This site, on a VOC domain-containing protein from Paenibacillus, mixes charged and amide side chains with aromatic and aliphatic ones across helices and adjoining loops. A binder has to cover the nonpolar surface while finding partners for the polar groups it takes out of water.

Target sequence: MMNEKEATLIKPELGGYFLYVRDLKKAIQMYCSLFEFPVKEEEVLFGHLYFMPNGIIIDSNDMEGRPIPEWLPVSLKLSTTDINTAFNYVQELGFNIVYGIDRSPIVSWFLFKDPDGNTLMMCEDHK

Starting nanobody (VHH): DVQLQASGGGSVQAGGSLRLSCVASQNVSSFRVMGWYRQVPGSQRERVALILRYGTQYAGSVEGRFTISRDNAKNSIYLQMNNLKPEDSAVYYCRAFKKTAYWGQGTQVTVSS

Modelled complex:
């Protein structure tokens, strides 16, 4: 209980994660397919924002015409219970593999990217 | 074991329409992804259209002209191809994904000027 402490000025929680994309409609379809969420087109705000149920915010603001970077660091870690199926699944959806599956007794992971160059890690924890 | 049977190809004049069908040996709802790919000789197969649990995706070159659909009762997916162009001429393949991918045999589409 924190009854005897002042509330922090900044909540120690993530409010969401902005994922910047150039083609909003395409990105909504890809990421909703990735997480197997229904697409709710009526939930697009201001013509450029889409809030996913898992806290990812897809945003196309000021992205049109910007060059796609050749390399970006990993910005987001995802989890799966089946790394082999996930590896095939992301490719079915149009993501590209950046680094193939690395396997260890504790964790297996791979890196992939979307059409905008956003680089993501897929991880299966074995514990 | 998954079998996919594609049909509906043929010859058509530019501006015409064709409807491709793909019948699966399992419930089409059991696949996370199904779709159509096409191949011109000397090139790799290219994605044309996908149907997923909650949506569809299209190649830019066919968007607005082609429509993918699923009929669970007939264990089938379809590709309705309208306003066909000579550059749409290719062998079209049905593909299904569960844990791995399965391919059907090709069906030829030929579009004359």
């Amino acid at each position: 209980m924190m009854n005897e402490k002042e509330a922090t000025l900044i909540k120690p929680e993530l409010g969401g994660y902005f994922l910047y994309v150039r083609d909003l409609k395409k990105a909504i379809q890809m990421y909703c397919s990735l997480f197997e969420f229904p697409v709710k087109e009526e939930e697009v705000l201001f013509g450029h924002l889409y809030f996913m149920p898992n806290g990812i915010i897809i945003d196309s603001n000021d992205m049109e015409g910007r060059p796609i970077p050749e390399w970006l660091p990993v910005s987001l870690k995802l989890s799966t219970t089946d790394i082999n199926t996930a590896f095939n699944y992301v490719q079915e959806l149009g993501f590209n593999i950046v680094y193939g599956i690395d396997r260890s007794p504790i964790v297996s992971w791979f890196l992939f990217k979307d059409p905008d160059g956003n680089t993501l890690m897929m991880c299966e924890d074995h514990k | 074991d998954v079998q996919l049977q594609a049909s509906g190809g043929g010859s058509v004049q530019a501006g015409g329409s064709l409807r491709l069908s793909c019948v699966a040996s399992q419930n089409v709802s059991s696949f996370r992804v199904m779709g159509w790919y096409r191949q011109v000789p000397g090139s790799q197969r290219e994605r044309v259209a996908l149907i997923l649990r909650y949506g569809t995706q299209y190649a830019g070159s066919v968007e607005g002209r082609f429509t993918i659909s699923r009929d669970n009762a007939k264990n089938s997916i379809y590709l309705q191809m309208n306003n066909l162009k000579p550059e749409d001429s290719a062998v079209y393949y049905c593909r299904a994904f569960k844990k791995t991918a399965y391919w059907g045999q090709g069906t030829q589409v030929t579009v004359s000027s």

Residues are numbered sequentially along each chain, not by an antibody convention. Every structure and every change in binding described here is computed, and none is measured. Each variant is made from the best design so far, the parent, and compared with it.

## Variant 1

F97H with T100H, both in CDR3, gives a far poorer predicted binder. In the parent, binder Phe97 lies against target Thr85, Asn88, Tyr89 and Glu92, while binder Thr100 only grazes Asn88. The variant has no reliable pose. A smaller, more polar ring at 97 may suit that patch badly, but the edits cannot be separated.

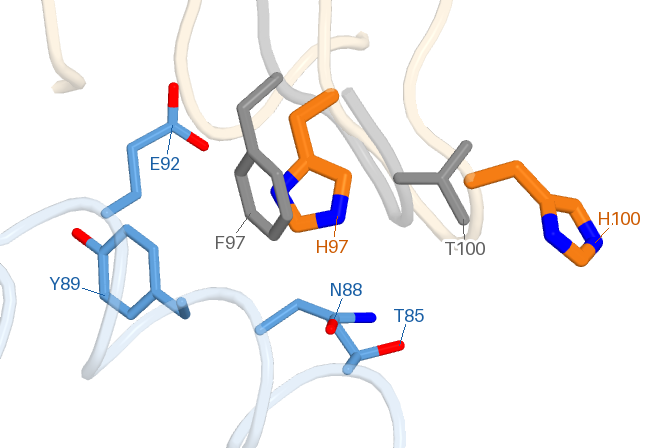
F97H and T100H, with old side chains in gray, new ones in orange, and target Thr85, Asn88, Tyr89 and Glu92 in blue. Throughout, dashed lines are the polar contacts of just the one model drawn; some don't hold up in repeat predictions, and the text doesn't count them.

## Variant 2

The CDR3 pair R95S and F97Y ranks far worse, and the complex cannot be modelled with confidence. Serine cannot replace the salt bridge from binder Arg95 to target Glu92, and tyrosine adds a hydroxyl to a ring already resting on the target helix. Either could be costly.

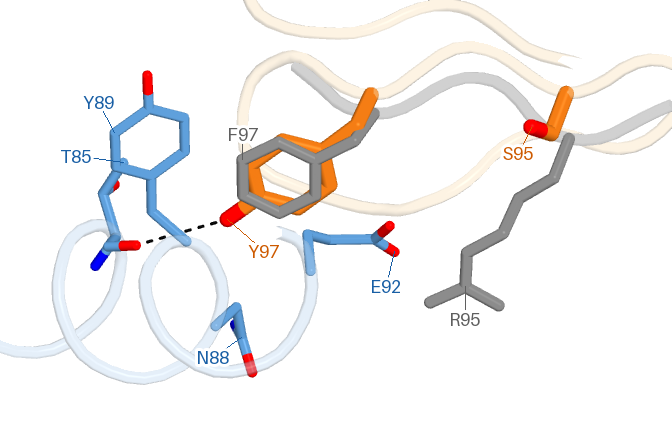
R95S and F97Y beside target Thr85, Asn88, Tyr89 and Glu92.

## Variant 3

Together, R32N in CDR1 and Y54W in CDR2 are predicted to impair binding severely. Binder Arg32 normally pairs with target Glu36 and leans on Tyr89, while binder Tyr54 covers the target loop at Glu36, Phe37 and Pro38. Lost charge or added bulk might be responsible, but there is no dependable pose to inspect.

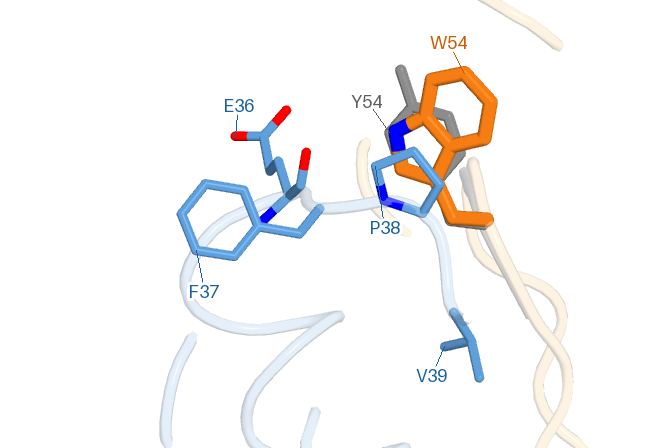
Y54W at target Glu36, Phe37, Pro38 and Val39.

## Variant 4

With G55N in CDR2 and A101P in CDR3, the nanobody is predicted to bind more tightly. Binder Gly55 has no lasting contact, whereas Asn55 hydrogen-bonds to the backbone of target Phe37 and Val39 and rests against Pro38 and Val39. Binder Pro101, like the alanine, hardly reaches target Glu92, though binder Val33 gains contact there. An amide satisfying exposed loop backbone is the likelier explanation, but a contribution from proline remains possible. Both edits are carried forward.

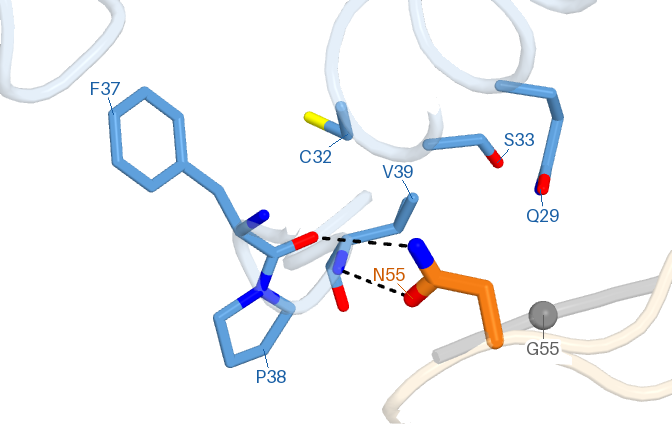
G55N among target Ser33, Phe37, Pro38 and Val39.

## Variant 5

F97I plus T100Y ranks worse, so the parent stays. Binder Ile97 keeps target Asn88 and Glu92 but loses Thr85 and Tyr89, and binder Tyr100 only skims Asn88. New contacts from binder Tyr37, Leu50 and Leu52 do not compensate. The short, branched isoleucine may lack the reach for this patch.

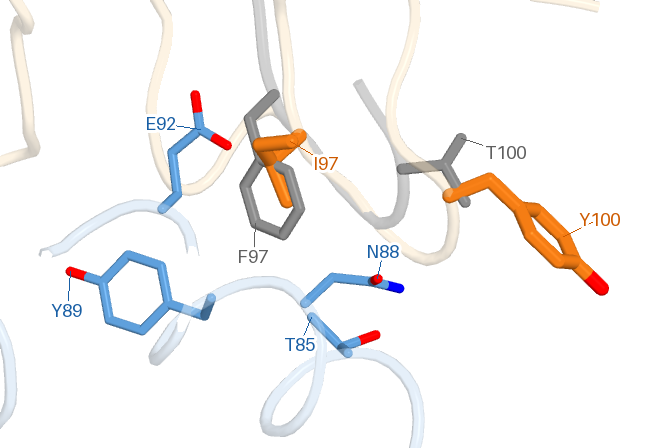
F97I and T100Y facing target Thr85, Asn88, Tyr89 and Glu92.

## Variant 6

Y54R is predicted to be tolerated, with no real gain, and is not kept. Binder Arg54 still lies on target Glu36 and Pro38 but gives up Phe37, and binder Asn55 stops packing against target Val39. Arginine's long side chain apparently stands in for the ring, although no salt bridge forms.

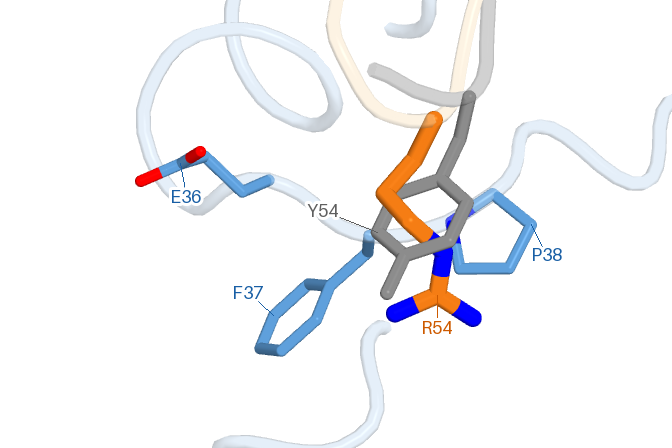
Y54R over target Glu36, Phe37 and Pro38.

## Variant 7

The CDR2 edits R53N and T56H make a poorer predicted binder. Binder Arg53 forms a salt bridge with target Glu36, but Asn53 finds no consistent partner. Position 56 stays at the fringe of target Gln29. Binder Asn55 also loses its packing against target Val39, and binder Gln57 its hydrogen bond to the Gln29 backbone, so the cost may be spread along CDR2.

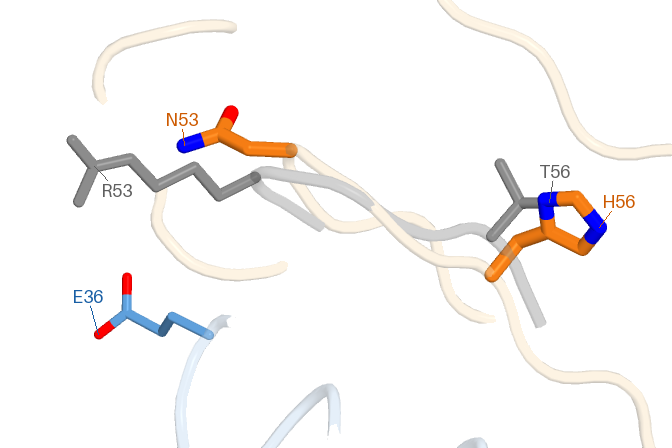
R53N and T56H with target Glu36.

## Variant 8

F97M alone is predicted to improve binding and enters the parent. Binder Met97 lets go of target Thr85 but holds Asn88, Tyr89 and Glu92. Nearby, binder Tyr37 gains a hydrogen bond to target Glu92, and binder Leu52 meets target Tyr89. A flexible, unbranched side chain plausibly lets its neighbours settle against the helix. Those gains also accompany isoleucine in variant 5, but only methionine combines them with its own contact to Tyr89.

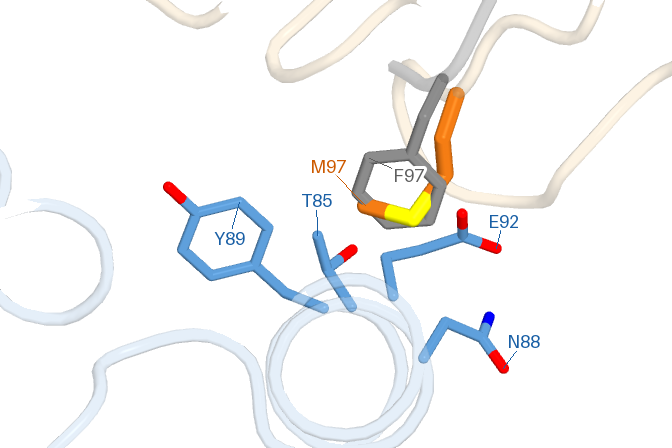
F97M against target Thr85, Asn88, Tyr89 and Glu92.

## Variant 9

Combining R32Q and Y54F is predicted to be damaging. Binder Gln32 still touches target Tyr89 but cannot form the salt bridge to Glu36, while binder Phe54 covers the same loop residues as tyrosine. The contacts point toward position 32, though the missing hydroxyl at 54 could also matter.

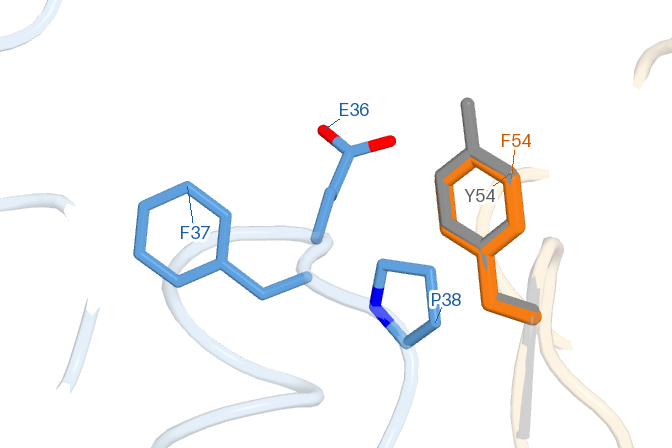
Y54F beside target Glu36, Phe37 and Pro38.

## Variant 10

The M97Y variant is predicted to bind far more weakly. Binder Tyr97 hydrogen-bonds to the backbone of target Thr85 and lies against Thr85 and Asn88, abandoning Tyr89 and Glu92. The backbone hydrogen bond between binder Lys99 and target Asn88 also goes. The rigid, polar-tipped ring seems to satisfy its hydroxyl at the expense of the surrounding fit.

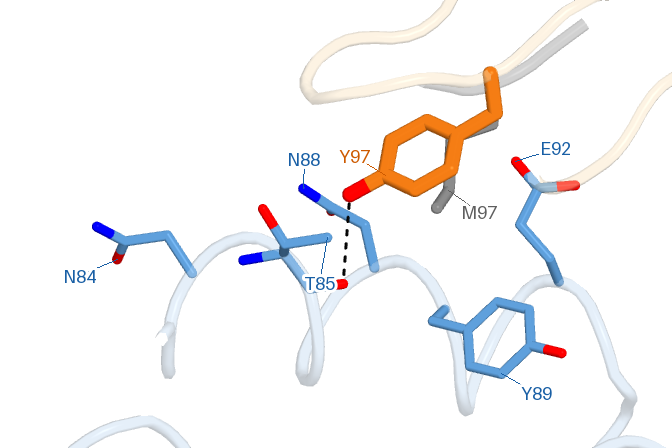
M97Y with target Asn84, Thr85, Asn88, Tyr89 and Glu92.

## Variant 11

R32T paired with L52P ranks far worse. Binder Thr32 retains target Tyr89 without the bridge to Glu36. Binder Pro52 scarcely reaches target Ser33 and Tyr89, which leucine covers, and binder Met97 slips off target Glu92. Proline may both remove packing and distort CDR2, but its share of the loss is unknown.

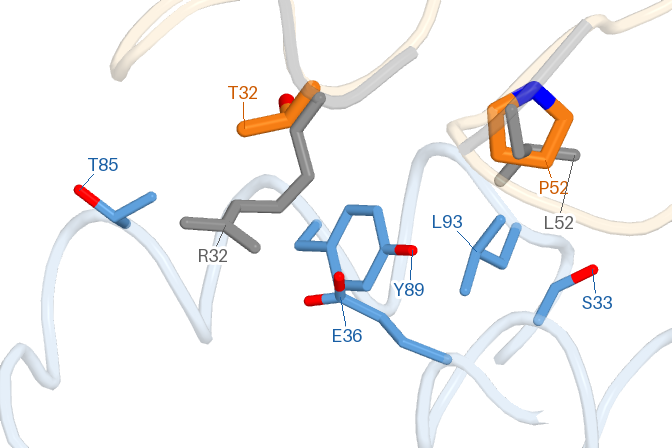
R32T and L52P near target Ser33, Glu36, Tyr89 and Leu93.

## Variant 12

R53K and K99Q leave predicted binding about level, and the parent stands. In this parent, binder Arg53 only brushes target Glu36, and lysine does likewise. Binder Gln99 preserves the backbone hydrogen bond to target Asn88, which needs no particular side chain. Binder Arg32 trades its Glu36 salt bridge for contact with target Thr85, suggesting that the bridge itself is replaceable.

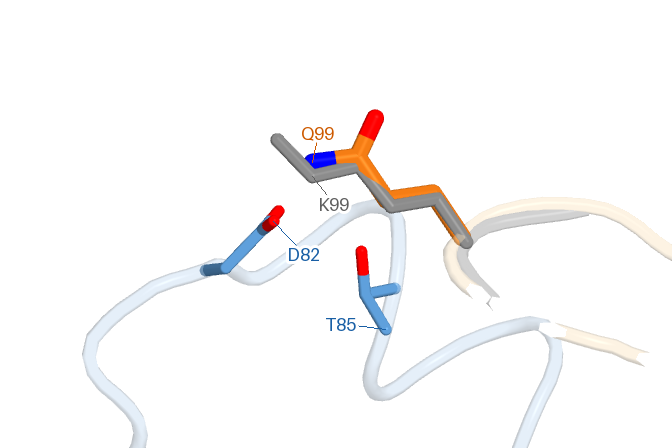
K99Q near target Asp82 and Thr85.

## Variant 13

T56Q with P101Y is predicted to impair binding. Binder Gln56 remains marginal to target Gln29. Binder Tyr101 settles on target Asn88 and hydrogen-bonds to its backbone, but binder Val33 loses target Tyr89 and binder Met97 loses target Glu92. A new contact at the edge may be disturbing more valuable packing at the centre.

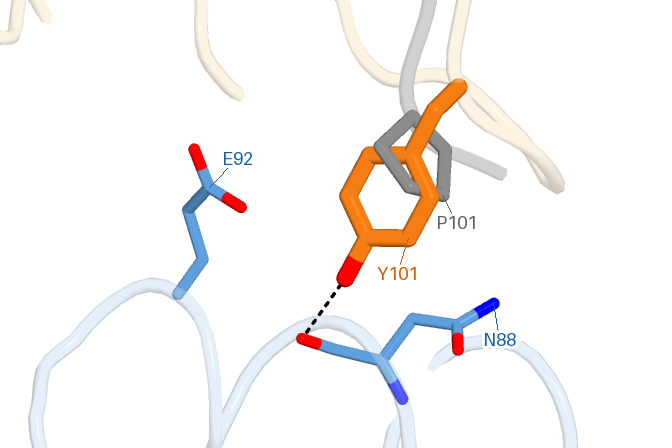
P101Y beside target Asn88 and Glu92.

## Variant 14

R53K, now with K99N, ranks about the same as the parent and is not carried forward. Binder Lys53 stays peripheral, while binder Asn99 keeps the backbone bond to target Asn88 and adds packing and a hydrogen bond to Thr85. Binder Arg32 again swaps target Glu36 for Thr85, and binder Arg95 gains packing against target Glu92. These changes may simply cancel.

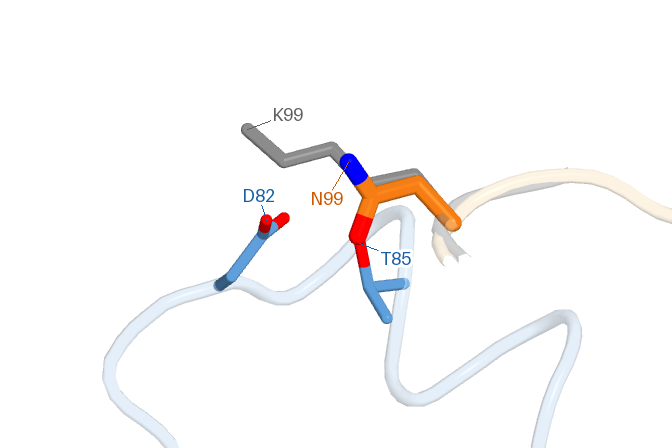
K99N with target Asp82 and Thr85.

## Variant 15

R53K together with Q57M yields a better predicted binder, which becomes the parent. Binder Gln57 hydrogen-bonds to target Ser33 and the Gln29 backbone, whereas Met57 lies against Gln29 and Met30. Binder Asn55 takes over bonding to Ser33, and binder Leu50 gains target Leu93. Binder Lys53 still makes little contact and also appears in two neutral variants. The gain therefore probably comes from Met57, which adds nonpolar packing while a neighbour satisfies the serine.

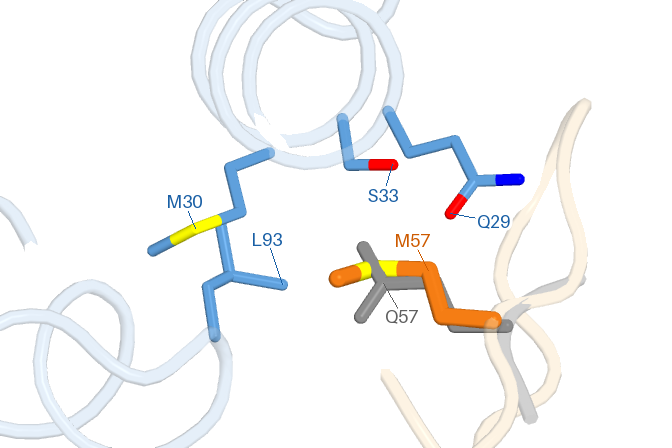
Q57M among target Gln29, Met30, Ser33 and Leu93.

## Variant 16

T100R is predicted to be neutral and is left out. Binder Arg100, like threonine, makes only glancing contact with target Asn88, so the added charge appears to have nothing to engage.

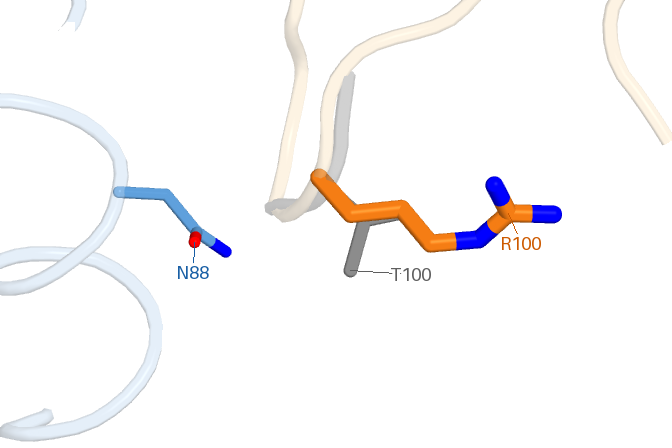
T100R near target Asn88.

## Variant 17

Y54L and N55L are jointly predicted to be very damaging. Binder Leu54 keeps target Glu36, Phe37 and Pro38. Binder Leu55 shifts onto target Cys32 and Ser33, without asparagine's hydrogen bonds to Ser33 and the Phe37 and Val39 backbone. Binder Leu50 also loses target Leu93. Removing the amide is the likeliest cause, consistent with variant 4.

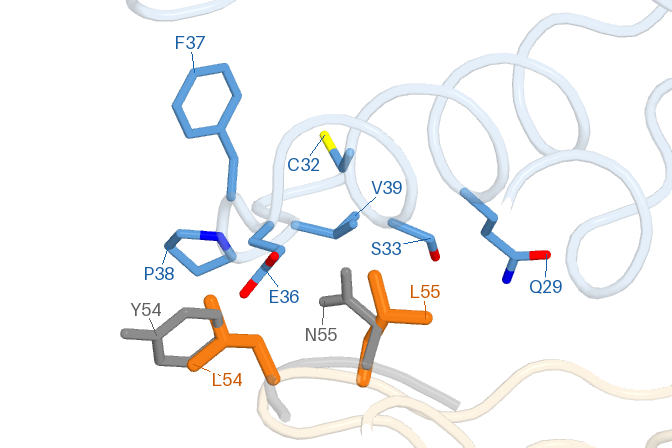
Y54L and N55L with target Cys32, Ser33, Glu36, Phe37, Pro38 and Val39.

## Variant 18

T56V ranks level with the parent, which is retained. Binder Thr56 and Val56 are similar in shape and both merely graze target Gln29, so the hydroxyl seems to contribute little.

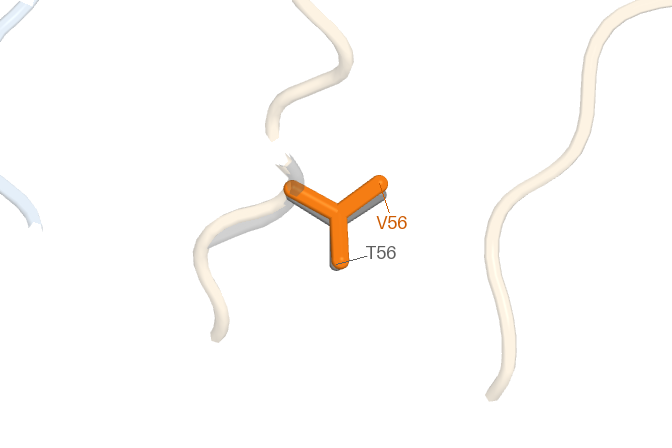
T56V, with no target residue close enough to draw.

## The final design

Variant 15 is the best overall, carrying R53K, G55N, Q57M, F97M and A101P. It ranks far better than the starting nanobody, and its interface is modelled with confidence.

Final sequence: DVQLQASGGGSVQAGGSLRLSCVASQNVSSFRVMGWYRQVPGSQRERVALILKYNTMYAGSVEGRFTISRDNAKNSIYLQMNNLKPEDSAVYYCRAMKKTPYWGQGTQVTVSS

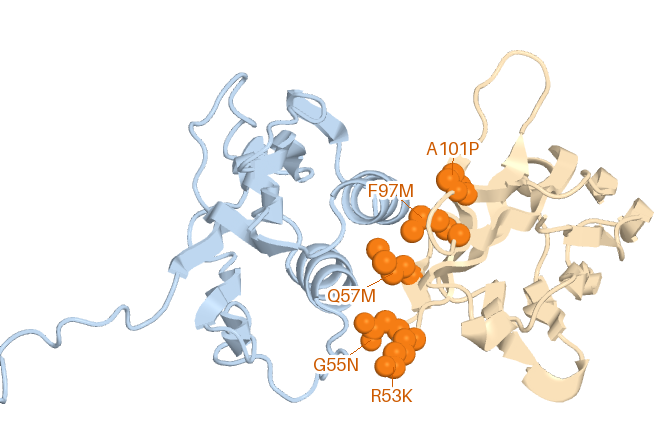
The final complex, with the target pale blue, the binder pale orange and side chains that differ from the start as orange spheres.

On the target helix bearing Asn88, Tyr89 and Glu92, the predictions favor a flexible nonpolar side chain at binder position 97. Single edits place methionine above phenylalanine and far above tyrosine. Binder Val33, Leu50 and Leu52 extend the packing, while binder Tyr37, Arg47 and Arg95 supply polar partners for target Glu92.

Along the target stretch from Gln29 to Val39, they favor a small amide at binder position 55 to meet the loop backbone, methionine at 57 to cover target Gln29 and Met30, and a side chain at 54 large enough to lie over target Pro38. Binder Arg32 looks worth keeping, since every variant replacing it ranks lower, although each has a second edit. Binder positions 56, 99 and 100 accept some substitutions without predicted benefit, and 53 accepts lysine.

The predictions argue against tyrosine at binder position 97 and, less certainly because the edits are paired, against proline at 52, leucine at 55, tyrosine at 101 and loss of Arg95. Overall, they favor new contacts that leave the helix packing and the hydrogen bonds to the loop backbone in place.